The target is a YunG family protein from Micromonospora.

Target sequence: MTYEEHDRRSVPLAIDLEMLRPVLRASWGADTCDPHDVEDWHAGNAARGQCGVTALIIQDLLGGELILGEVRAGDAKVGHHYWNRLADGREVDLTADQFHPPEVVVGGQAQQRPPGPPERCRRQYEILRDRVFVALYGGRSVNRSAS

Starting binder: MKKKKKLLKILKEIEENESEYIKEGKEYFKELGYDVSDKELKKVVEDFIESIISFIEDIEDIDKTDEEYIEAVKGAAFQASLSSLLIKLKKKKQ

The predicted pose of the binder on its target:
């Protein structure tokens, strides 16, 4: 849902975060997971390895900035973490639940995104984007139950 | 109570149609060159169910949620579960 409420009637369907969040979570799979994390991915931690591709799709659909932070375990840097800052200033981290102690995210700097699809995790991004797009815009055609 | 009632209805539908999900999964993998077992596809259905439980629990207002949206998310969840098995099968062929 946009904050420009007076424009709602001129847009056939507005995508907001509450609509997007469950679609993203249902769409995560081993095929959308960062290849470096895929051995750790399972349905019980579906968010694992999904932060980059998820942040890109949120930015595609809702705008705003990409935010990059560092993942630490004690004194060791163990990785990076991406999330979003929307145009209205809200920070959104749909994949924060992937982490377990002692992992913590520190920092957070806005990142510029080159135009077009990403080079890193491009295949995973395209799969997730396509799956999300079908669910948001074409969903009636995917009914598996005949009864 | 409304979420629980909706969840149980959806889970009953999946269980009553498990053979149809398995048949669809076998067809999907056959077209990709894989011969998968019923056991593997039952695991796909279990993962699909786990995803649906999470999805329904995450909905803030089930009464204001379109049935077409719910069906679309079910489709995405099943596709994600199938494709996750595909990744495991591709690793074994390497």

All structures here are computed models of the binder with its target, and the binding outcomes are predictions drawn from them, not measurements.

The first variant, E50D/E68Y, is predicted to be strongly deleterious. In the starting binder, E50 on helix 2 rests against target A43, and E68 on helix 3 forms a salt bridge with target R140. Aspartate has a shorter reach, and tyrosine gives up the charge. The variant has no reliable modeled placement, so either change could be responsible. The starting design remains the current lead.

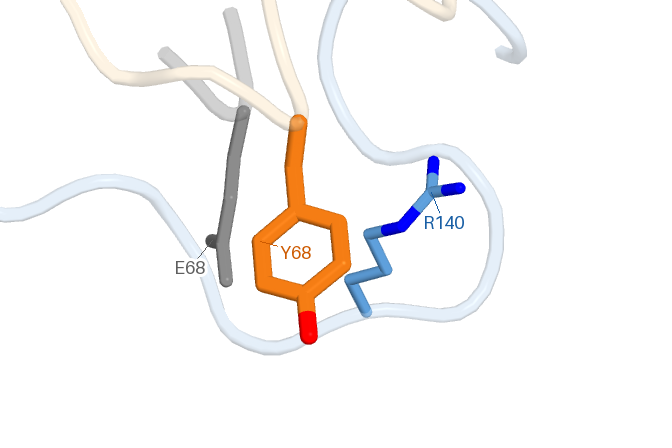
E68Y near target R140, with the old side chain in gray, the new one in orange and the target in blue. In every panel, a dashed line is a polar contact in that particular model; the discussion ignores those that don't recur across predictions.

A77L/Q79E is expected to reduce affinity sharply. Both positions are on helix 3, where A77 grazes target A26 and Q79 grazes target R131. A glutamate near an arginine looks attractive, but this variant cannot be placed on the target with confidence. Leucine may be too bulky for the space, although the pair does not separate the two effects.

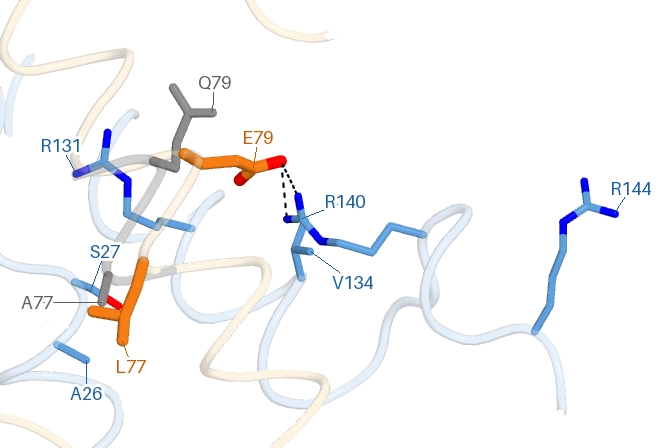
Q79E and A77L with target A26, S27, R131, V134, R140 and R144.

G75A/S84T, also on helix 3, is predicted to be neutral. Position 75 makes no lasting target contact as either residue. S84 hydrogen bonds to the backbone of target A30 and lies against W41. Threonine keeps both interactions and adds nonpolar contact with A30, without apparent benefit. Neither substitution is kept.

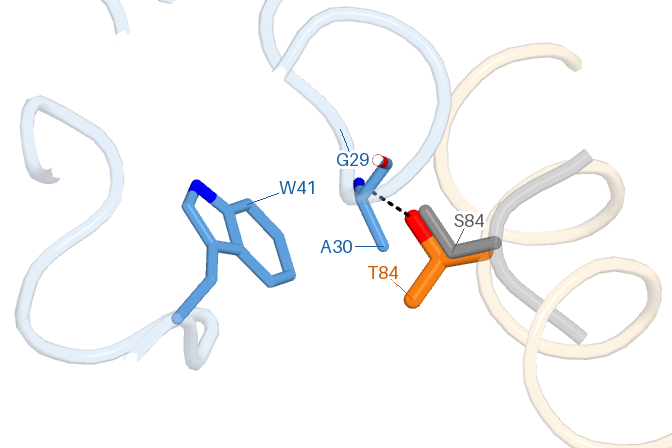
S84T beside target G29, A30 and W41.

L32R is predicted to destabilize the complex. This helix 1 position has no persistent contact with the target before or after, so the interface offers no explanation. Replacing a hydrophobic residue with a charged one may disturb the binder's own packing.

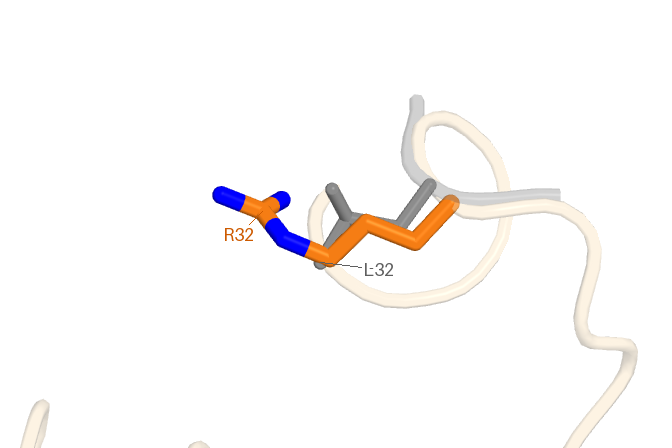
L32R, with no target residue close enough to draw.

With K93R, predicted binding is essentially unchanged. The substitution preserves the positive charge at the end of helix 3, and neither side chain engages the target. The current lead is still the starting design.

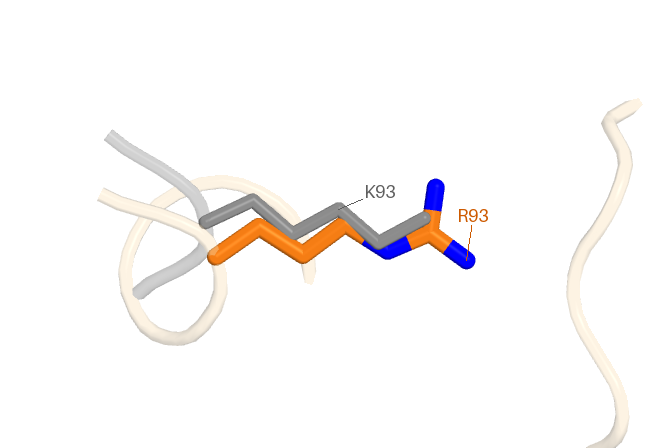
K93R, with no target residue near enough to show.

I59V/A76V is expected to enhance affinity. In the loop after helix 2, I59 has no steady partner, whereas V59 settles against target P22. On helix 3, A76 contacts only target R131, while V76 also reaches V134 and A135. Valine plausibly suits both sites because proline rings, small hydrophobic residues and the aliphatic part of arginine all offer nonpolar surface. The gain cannot be assigned to either substitution alone, and both enter the new current lead.

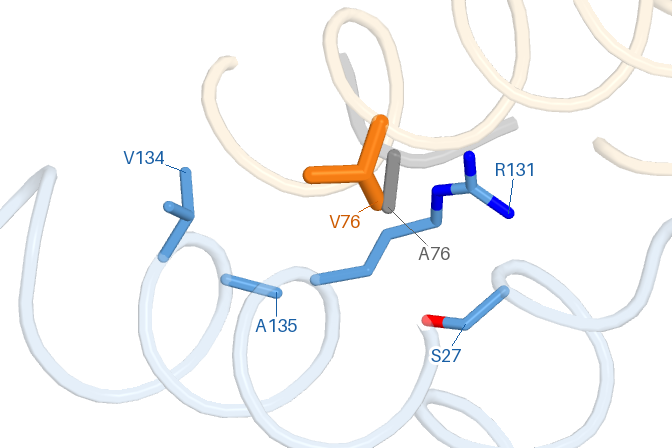
A76V among target S27, R131, V134 and A135.

V36A/S84T is predicted to have little effect. Loop position 36 stays out of contact with the target. T84 again retains the backbone hydrogen bond to target A30 and the contact with W41, while fitting closer against A30. Binder S83 also picks up a hydrogen bond to target R131, yet the variant is no better overall and is set aside.

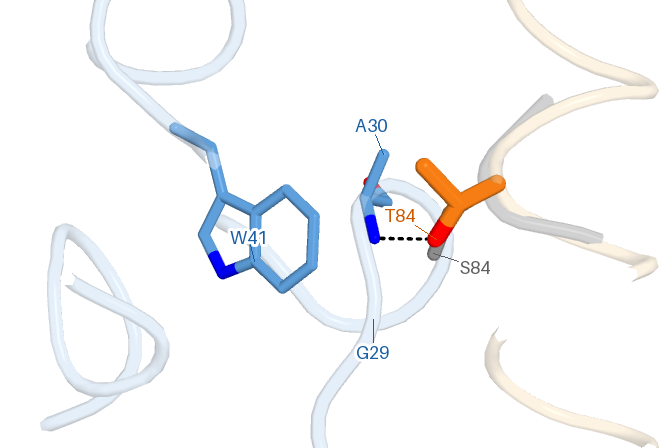
S84T with target G29, A30 and W41.

For S51Y/A77L, the prediction is greatly diminished binding. S51 on helix 2 only brushes target R25 and A26, and A77 sits by the same A26. Once both are enlarged, no dependable binding arrangement emerges. A light contact can mean that a small residue already fills the available space. Both variants carrying A77L have fared badly, which makes it suspect, but each includes another substitution.

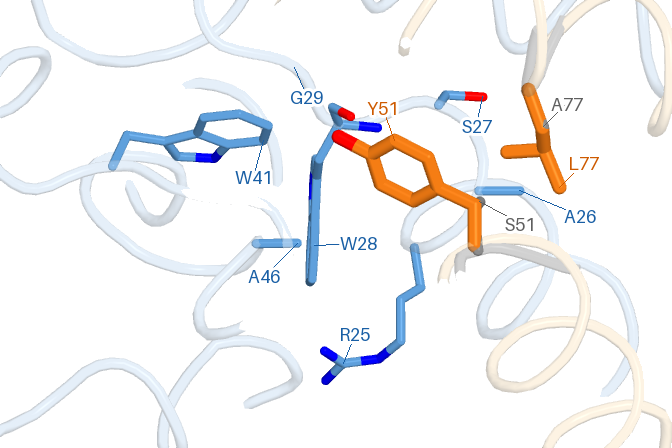
S51Y and A77L laid onto the earlier design's pose, with target R25, A26, S27, W28, G29, W41 and A46.

Q79A is predicted to destabilize the complex severely. Glutamine and alanine both make only marginal contact with target R131. Elsewhere, binder V76 even gains contact with target S27, and binder S83 hydrogen bonds to R131, so the contacts do not account for the loss. Glutamine may support the local structure in some less visible way. This result also cautions against blaming leucine alone for the earlier A77L/Q79E outcome.

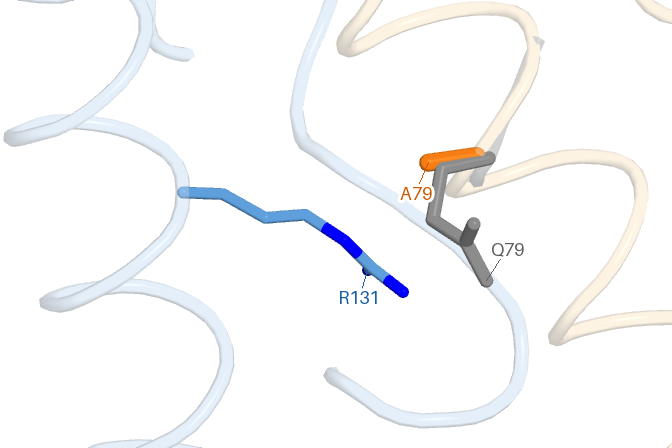
Q79A next to target R131.

A large drop in affinity is expected for S51R/K88E. Position 88 on helix 3 has no stable target contact with either charge. R51 extends beyond target R25 and A26 toward W28, W41 and A43, but touches them all only lightly. Meanwhile, binder D47 and E50 lose contact with target A43, and binder D58 loses its salt bridge to R25. A long, positive side chain near R25 may push helix 2 out of position. That would fit the trouble with tyrosine at 51, though K88E could contribute.

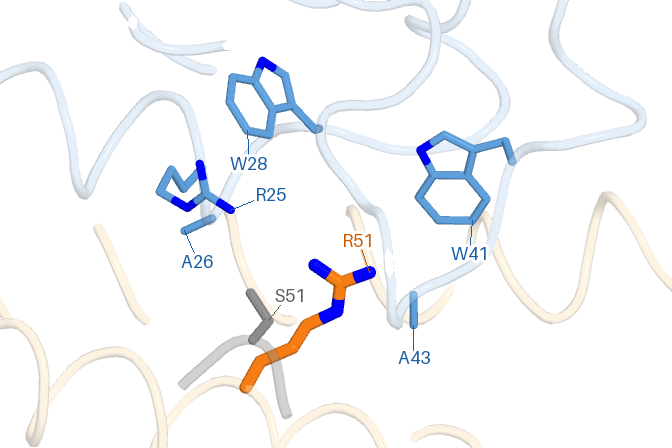
S51R with target R25, A26, W28, W41 and A43.

E31K is predicted to be neutral. It reverses a charge on helix 1, where neither residue holds a contact with the target. The current lead still carries only I59V/A76V.

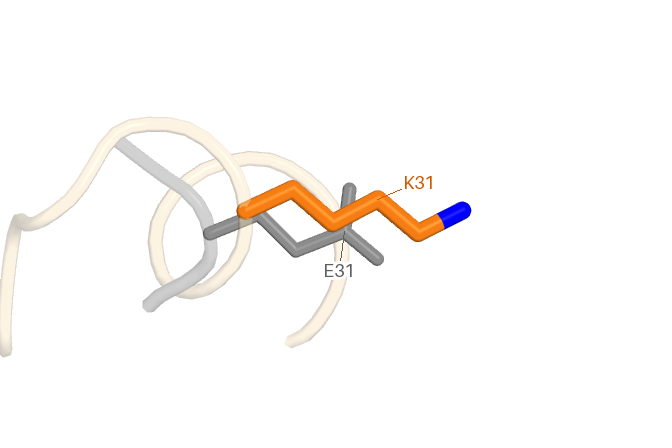
E31K, with no target residue within drawing range.

D58A is predicted to boost binding. In the current lead, D58 on helix 2 lies against target R21 and P22 and forms a salt bridge with R25. Alanine keeps only the P22 contact, and binder S54 now hydrogen bonds to R25. The salt bridge is evidently dispensable in the model. Alanine may do better because it favors a helix and avoids the cost of stripping water from a carboxylate beside proline. D58A joins the current lead.

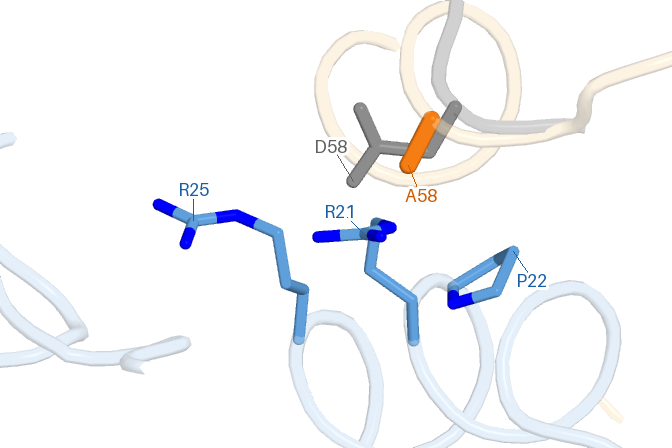
D58A facing target R21, P22 and R25.

E60Y/A72E is expected to leave affinity about the same. Loop residue E60 sits close to the like-charged target E18, and tyrosine replaces that pairing with a packing contact. On helix 3, E72 keeps alanine's contact with target A135 and extends to G138. Relief of repulsion might be offset by placing a charge against nonpolar surface, or both changes might matter little. Neither is carried forward.

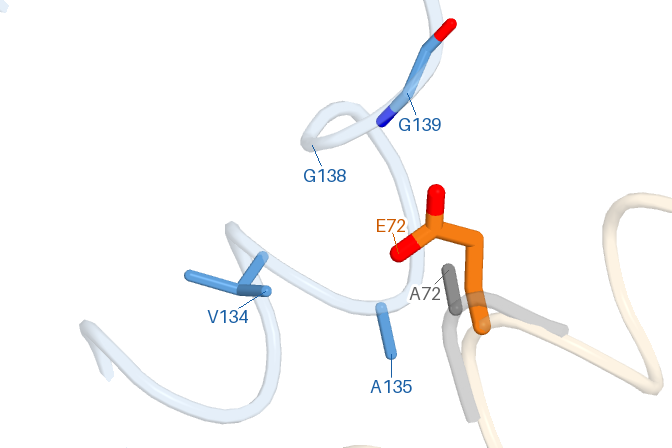
A72E alongside target V134, A135, G138 and G139.

S83G/S84T is predicted to stabilize the complex. Position 83 only skims target D31 and R131 as either serine or glycine. T84 preserves serine's hydrogen bond to the A30 backbone and its contacts with A30 and W41, while binder A80 gains contact with target S27. Removing the side chain at 83 may let helix 3 sit closer. S84T appeared in two neutral variants, which points toward glycine or the combination, but S83G is not tested alone. Both substitutions pass into the current lead.

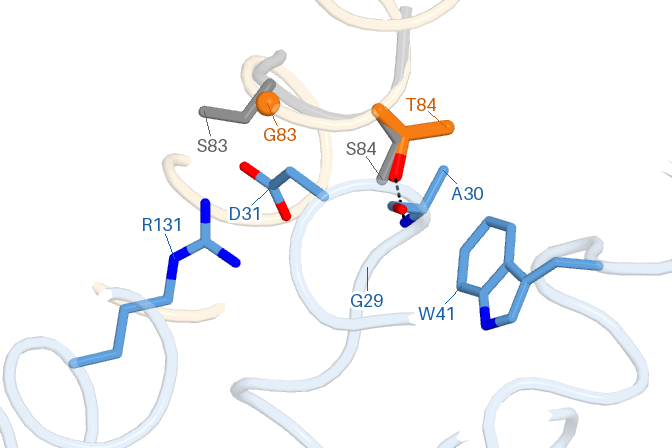
S84T and S83G with target G29, A30, D31, W41 and R131.

E50R/F55L, both on helix 2, is predicted to be deleterious. E50 contacts target A43 and G44, whereas arginine retains only A43. L55 keeps phenylalanine's contact with target P22 and adds R25, and binder V76 reaches target A26. However, binder D47 leaves A43, A58 leaves P22, and S54 loses its hydrogen bond to R25. Helix 2 appears to sit less well, although either substitution could be the cause.

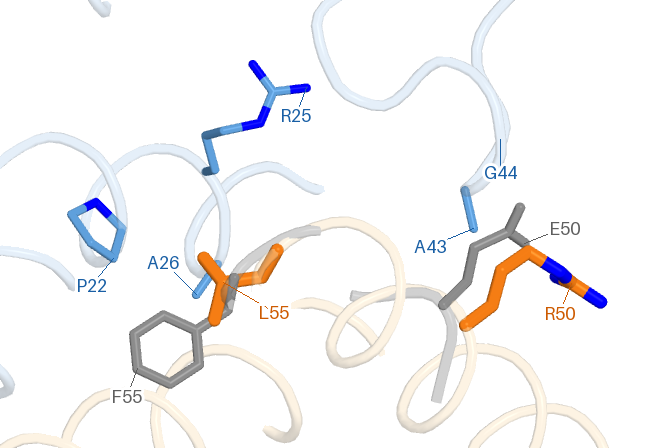
F55L and E50R with target P22, R25, A26, A43 and G44.

The best design overall is therefore D58A/I59V/A76V/S83G/S84T. It is predicted to bind far better than the starting design, and its interface is modeled with confidence.

Final binder: MKKKKKLLKILKEIEENESEYIKEGKEYFKELGYDVSDKELKKVVEDFIESIISFIEAVEDIDKTDEEYIEAVKGVAFQASLGTLLIKLKKKKQ

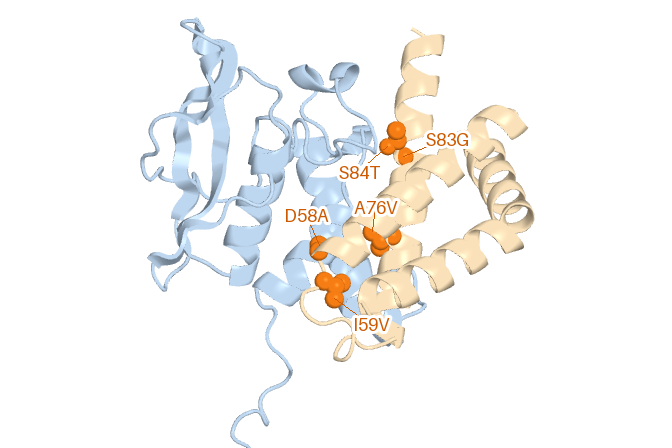
The final complex, with the target in pale blue, the binder in pale orange and side chains that differ from the start as orange spheres.

The predictions favor a close, largely nonpolar fit to this target. Binder F55, A58 and V59 gather around target P22. On helix 3, binder A72, V76 and A80 present compact side chains to the surface formed by target S27, R131, V134 and A135. Y69 covers target M19 and V23 and hydrogen bonds to the M19 backbone, while I87 meets A30 and D31.

The favored polar contacts include small hydroxyl residues: binder S54 for target R25, and T84, paired with G83, for the A30 backbone beside W41. Binder D47 and E50 rest on target A43, and K91 forms a salt bridge with target E39.

The models argue for keeping binder Q79 and L32, even though their contacts do not show why. More tentatively, since the evidence comes from paired substitutions, they favor retaining E50, F55 and E68 and avoiding bulky residues at 51 and 77. A nearby target arginine is not reason enough to use an acidic residue, as alanine is predicted to serve better than aspartate at position 58.